User: My starting design is a 94-residue minibinder against a deoxynucleotide monophosphate kinase from Hyphomicrobiales. How does it sit?

Target: MKHRLIGLMGYAGAGKSEVARLLRERHGYQSPHIVQPLKAMLGTLLREIGHDAETIARYVDGDLKREVIPELGVTSTWAQQTLGNEWGRVCIRPDLWLSLWLARADKIIAGGGRVAQESVRFPNEAEALRARGALLIEVRRPGVGPLSDHPSEKLPAQADLILQNDGSLDDLRAAVDNLMAA

Binder: MSKQEKFEKLKYELLENIDDFIGDVDLQLEMAGEKPEHDPGFDELAKIRNRIEKENDVKKLVEIVKEMLEAFKDLMVFSQFDKILEELEEVERS

This is the structural model for those sequences.
Amino acid sequence: MKHRLIGLMGYAGAGKSEVARLLRERHGYQSPHIVQPLKAMLGTLLREIGHDAETIARYVDGDLKREVIPELGVTSTWAQQTLGNEWGRVCIRPDLWLSLWLARADKIIAGGGRVAQESVRFPNEAEALRARGALLIEVRRPGVGPLSDHPSEKLPAQADLILQNDGSLDDLRAAVDNLMAA
Amino acid sequence: MSKQEKFEKLKYELLENIDDFIGDVDLQLEMAGEKPEHDPGFDELAKIRNRIEKENDVKKLVEIVKEMLEAFKDLMVFSQFDKILEELEEVERS
Repeated sequence: MKHRLIGLMGYAGAGKSEVARLLRERHGYQSPHIVQPLKAMLGTLLREIGHDAETIARYVDGDLKREVIPELGVTSTWAQQTLGNEWGRVCIRPDLWLSLWLARADKIIAGGGRVAQESVRFPNEAEALRARGALLIEVRRPGVGPLSDHPSEKLPAQADLILQNDGSLDDLRAAVDNLMAA
Repeated sequence: MSKQEKFEKLKYELLENIDDFIGDVDLQLEMAGEKPEHDPGFDELAKIRNRIEKENDVKKLVEIVKEMLEAFKDLMVFSQFDKILEELEEVERS
């Protein structure tokens, strides 16, 4: 396979998560999430507090994500936001999460694997992926665009390809398969 | 494809589209810490998402989807949900 590193871009609702799933399930990609380390950090804290694995999963990525964690007095969402930005990006360094993801991606590729970044949101992410020879794909869906004028709603780079998501999930699967066969 | 299989496939599509949308917003907040100036009702959408996941009756699911589309009609570019709703309504009638 020609492209061992893929970056997915697109506005919210375009279908990036489903494309990443198809790449994992059908084309042998790994797609570790860029914020997985901070989610693991919160999960460790919740385990030390005494929560079991099921409850931790519910707080971190499940139905309790927007509920207040009683022992913390804040929502899991708020805890994750402050770990990501106030602690990680501001206190530690602006590229903390990206650098960790890139190191993991580099190891996967060095081991002969394939990796996809599921949501390339910022110009520095796109730049780092291009420097590694990544294929940048915009997933585009009719009627899907930016939610607001906020700069973070803008796509971070011009993609190498546009993947049209204008049908069913079966149509999207076929489009991904055709792309990967080319 | 059986009526039940089509129902489950459409429900999966519905949830996947909602989750992709919420996931992108959550990632922005987790990575950048910037909260939107205008709260577009993502807490309410997440509650609706949970109701959809738990709903196993096609008639009730159709009503929840209609409620969602009406509640978010001015905010969200969700033309894909109109198509899913039409297909759910076909399952309901079959």

Reply: Every structure and binding change here comes from a computational prediction, and none is measured. The binder's first helix supplies most of the interface. Its D20 and F21 rest against the target's glycine-rich loop around G13, while D24, D26 and E30 pair with positively charged target side chains. Its L27 and M31 meet a hydrophobic patch around target V35.

User: What does E34L, in a binder loop, do in the first round?

Reply: It comes out far behind in the prediction. Binder E34 only grazes target H150 and S152, yet the leucine variant cannot be placed reliably on the target. Such light contacts don't explain so large a drop.

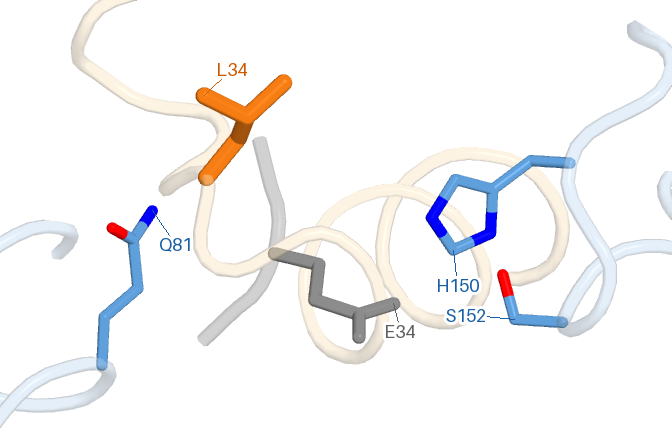
E34L laid onto the earlier pose, with the old side chain gray, the new one orange, and target Q81, H150 and S152 blue. Throughout, dashed lines are the polar contacts of just the one model drawn; the description keeps to bonds found in a majority of the models.

User: And A32G, in the same loop?

Reply: This mutation is predicted to be advantageous and sets a new baseline. Alanine brushes target N85 and F122, and glycine brushes N85 and R89. With so little contact either way, the benefit may come from a backbone that turns more easily out of the helix.

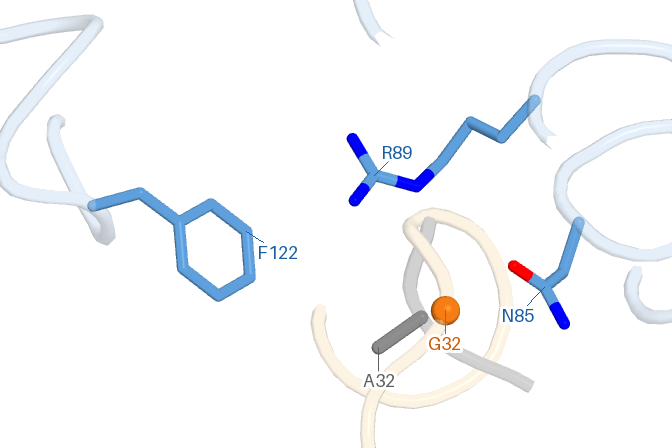
A32G beside target N85, R89 and F122.

User: What about L27F, in the first helix?

Reply: It falls behind in the prediction, so leucine stays. Phenylalanine keeps the packing against target V35 and R121 and adds H33 and I34, but binder E16 loses its contacts with target S17 and E18. Accommodating the ring may shift the helix.

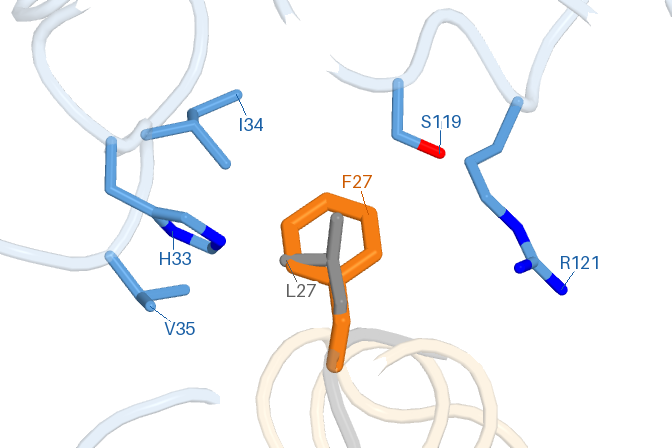
L27F among target H33, I34, V35, S119 and R121.

User: How does Y12K fare, earlier in that helix?

Reply: It is predicted to be damaging and is dropped. Tyrosine hydrogen-bonds to target E18 and R21 and lies against L169, whereas lysine finds no lasting partner. Binder K9 also loses its salt bridge to target D170, suggesting that the ring helps seat this end of the helix.

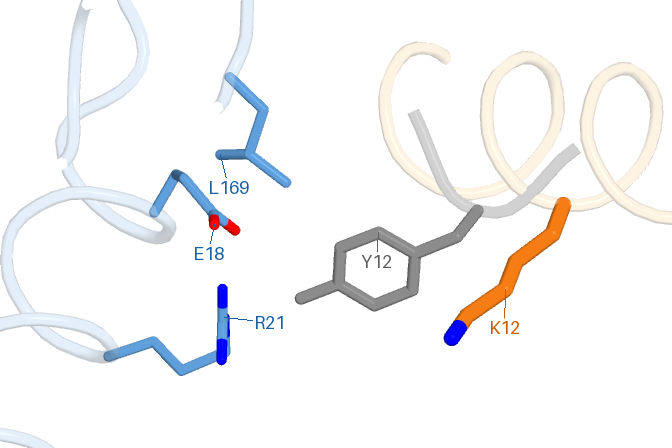
Y12K near target E18, R21 and L169.

User: What happens with E34V?

Reply: Valine comes out behind the baseline in the prediction and isn't kept. Binder E34 now hydrogen-bonds to target H150, a bond that valine's nonpolar side chain cannot make, and no stable contact replaces it.

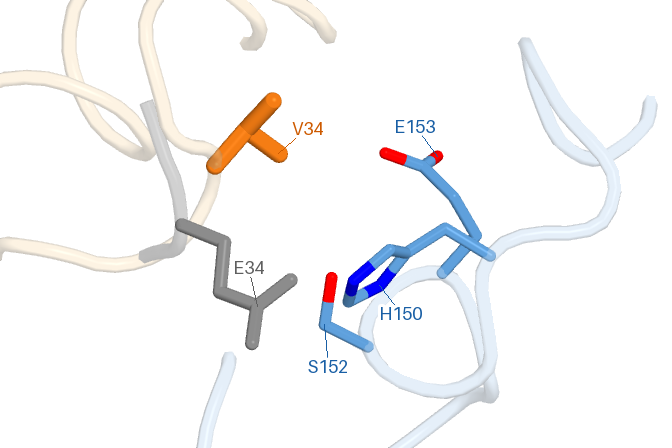
E34V near target H150, S152 and E153.

User: And the loop mutations E34L and D39F together?

Reply: The pair comes out ahead in the prediction and joins the baseline. Leucine gives up the bond to target H150 and skims L147 and E153. Phenylalanine lightly touches target L147, where aspartate had no steady contact. Binder G33 gains a backbone hydrogen bond to target S152, and binder H38 settles against target H150, so the loop may be repositioned. Since the earlier E34L variant also lacks A32G, the reversal can't be credited to D39F alone.

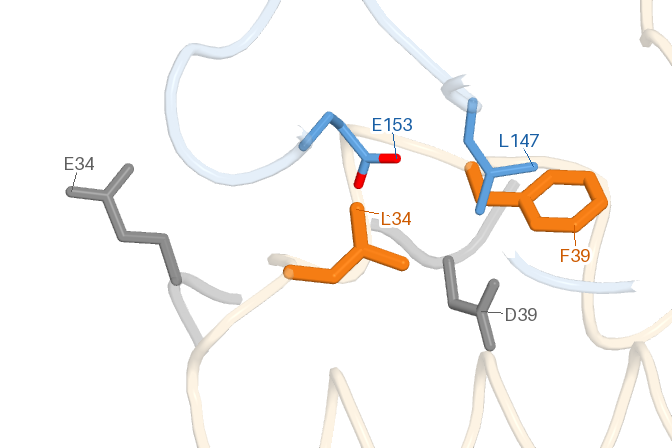
E34L and D39F near target L147 and E153, with the old binder laid onto the new pose.

User: What does S79L do in the fourth helix?

Reply: It is predicted to be tolerated, with no gain, so serine stays. Neither side chain engages the target consistently, and contact shifts at binder D20 and M31 bring no net benefit.

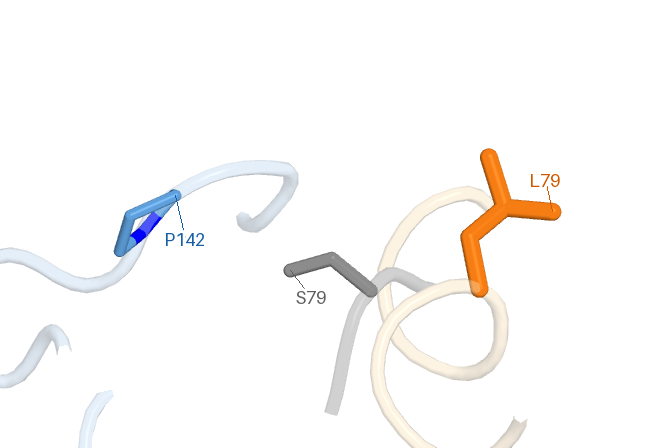
S79L near target P142.

User: How about D20Q, H38N and M76N in one round?

Reply: They come out about level in the prediction and aren't carried forward. Binder D20 hydrogen-bonds to target G15 and S17, which glutamine only brushes. Binder N38 loses histidine's packing against target H150, while position 76 still just grazes target G143. Binder F39 packs more closely against target L147, which may offset the losses.

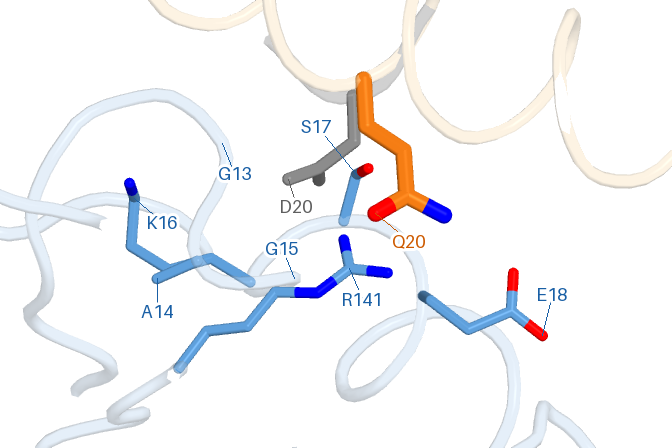
D20Q beside target G13 through E18 and R141.

User: And E30F, near the end of the first helix?

Reply: That mutation is predicted to be damaging, so glutamate remains. The ring packs against target V35, K65, Q80 and Q81 and preserves the backbone bond to N85, but it forfeits salt bridges to K39 and K65. Extra packing apparently can't replace charge pairing between these lysines.

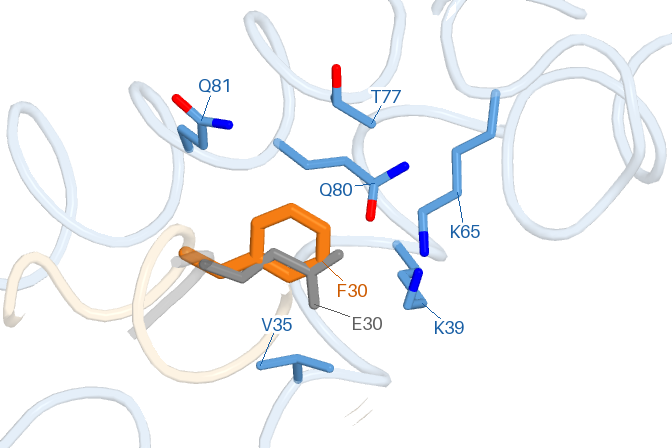
E30F among target V35, K39, K65, Q80 and Q81.

User: What does L27Y do?

Reply: Tyrosine comes out ahead in the prediction and is kept. Where leucine rests only on target V35, it reaches I34, V35, R121 and F122 and hydrogen-bonds to E125. Given phenylalanine's result, the hydroxyl probably makes the ring worthwhile by reaching a polar partner at the patch's edge, although the two rounds have different baselines.

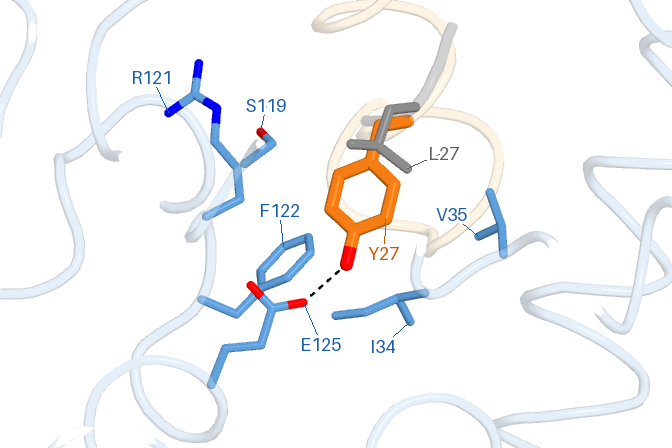
L27Y among target I34, V35, R121, F122 and E125.

User: What about D24E, Q28F and L34F?

Reply: Together they are predicted to be severely damaging, and the baseline stands. At binder position 24, the longer glutamate keeps the salt bridge to target K16 but loses the one to R121 and the hydrogen bond to A12. Binder F28 trades hydrogen bonds to target S152 and E153 for packing, while position 34 still lies against target H150. A disrupted polar network is a plausible cause, but no mutation is isolated.

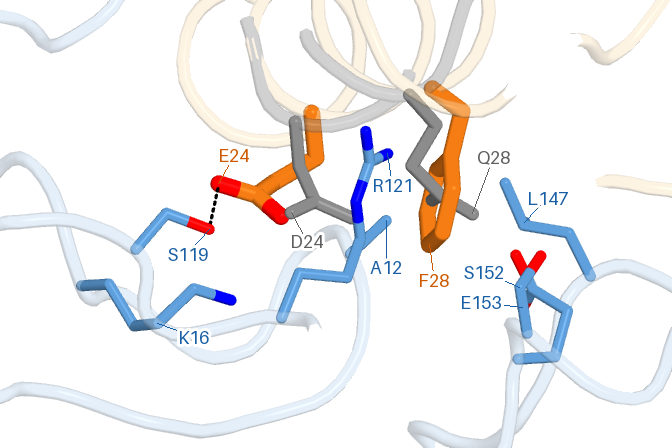
D24E and Q28F among target A12, K16, R121, L147, S152 and E153.

User: And M76P, in the fourth helix?

Reply: The prediction is essentially unchanged, so methionine stays in the baseline. Both residues merely skim target G143, leaving little to gain or lose.

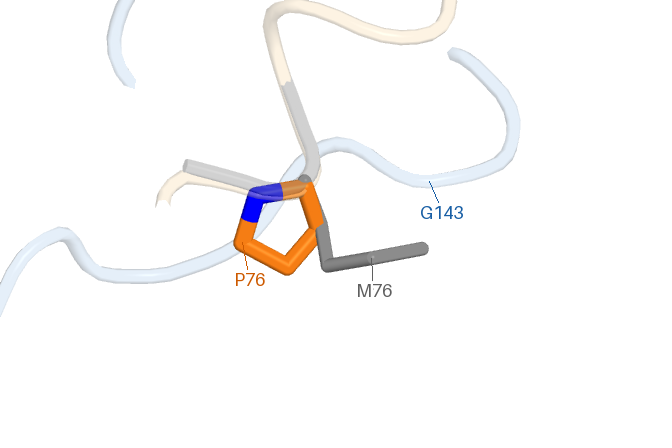
M76P beside target G143.

User: What if M76P comes with E16V and N17Q?

Reply: That combination is predicted to be advantageous, and all three are carried forward. Binder E16 sits near the like-charged target E18, whereas valine packs against E18 and L169. Binder Q17 leans on target R141 in place of asparagine's hydrogen bond, and P76 makes no steady contact. Since M76P alone is neutral, the first-helix pair likely matters more, perhaps by relieving charge repulsion.

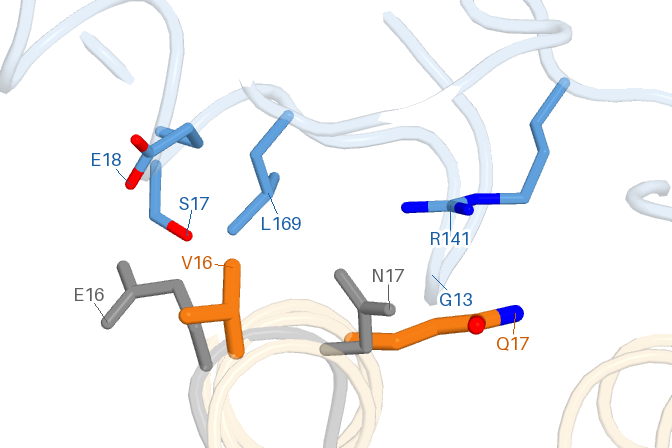
E16V and N17Q near target G13, S17, E18, R141 and L169.

User: How do D24I, Y27K and Q28Y compare?

Reply: They land far behind in the prediction and are discarded. Isoleucine cannot keep aspartate's salt bridges to target K16 and R121. Lysine loses tyrosine's broad packing and its bond to target E125, and brings positive charge near R121. Binder position 28 packs against that arginine either way, so the other two mutations look more suspect, though neither is tested alone.

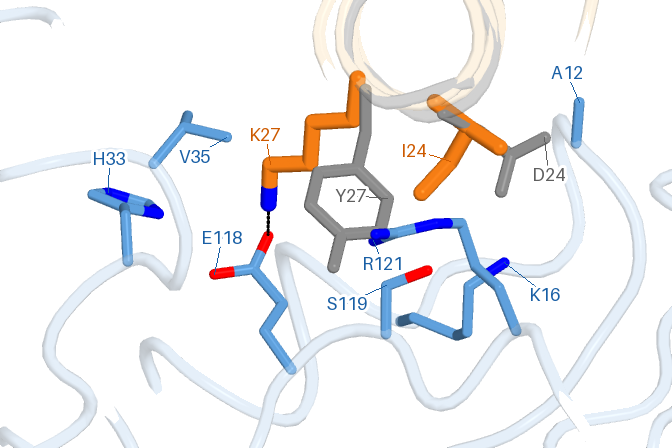
Y27K and D24I among target A12, K16, V35, S119 and R121.

User: What about F21N, in the first helix?

Reply: Asparagine comes out behind in the prediction, so F21 stays. The ring spans target A12, G13 and L147, while the smaller polar side chain reaches only A12. Bridging those two target loops seems to need bulk.

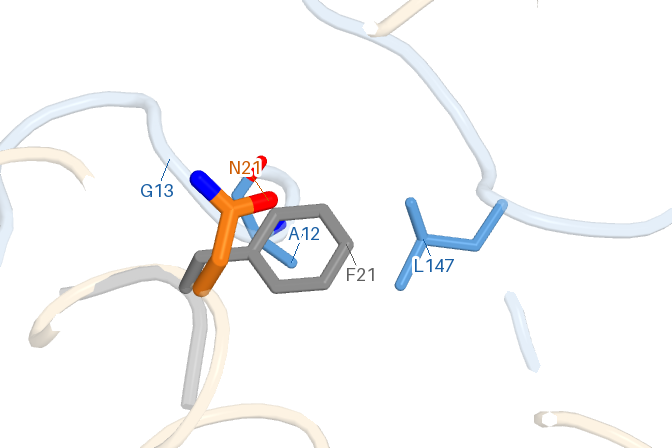
F21N beside target A12, G13 and L147.

User: And Q80S, in the binder's fourth helix?

Reply: It is predicted to be damaging and isn't adopted. Glutamine hydrogen-bonds to the backbone of target A12 and rests against V144. Serine appears too short for either, and only grazes target R141 and P142.

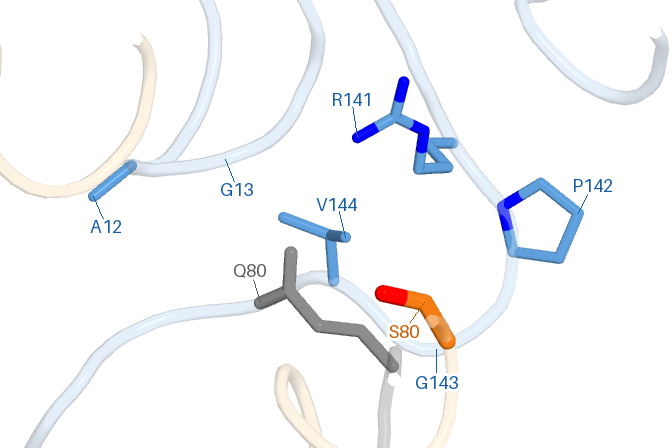
Q80S near target A12, G13 and R141 through V144.

User: Which design is best overall?

Reply: The baseline carrying E16V, N17Q, L27Y, A32G, E34L, D39F and M76P. It comes out far ahead of the start in the prediction, with a confidently modelled interface.

Sequence: MSKQEKFEKLKYELLVQIDDFIGDVDYQLEMGGLKPEHFPGFDELAKIRNRIEKENDVKKLVEIVKEMLEAFKDLPVFSQFDKILEELEEVERS

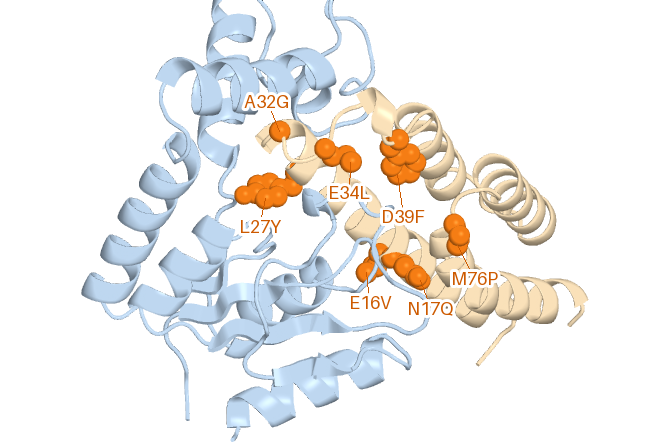
The final complex, with the target pale blue, the binder pale orange and side chains that differ from the start as orange spheres.

User: What does this target want from a binder?

Reply: The predictions favor a first helix that combines acids with well-placed rings. Binder D24, D26 and E30 pair with target lysines and arginines. Binder D20 bonds to the glycine-rich loop, although glutamine is tolerated there in one combination. Binder Y12, F21 and M31 supply packing, and Y27 covers the hydrophobic patch while reaching target E125. Binder V16 with Q17 is also favored.

Elsewhere on the binder, the predictions favor a flexible G32, L34 together with F39, and a long polar side chain at 80, while positions 76 and 79 matter little. They disfavor lysine at 12, phenylalanine at 27 or 30, smaller polar residues at 21 or 80, a hydrophobic swap at 34 alone, and the combinations that replace both D24 and Q28.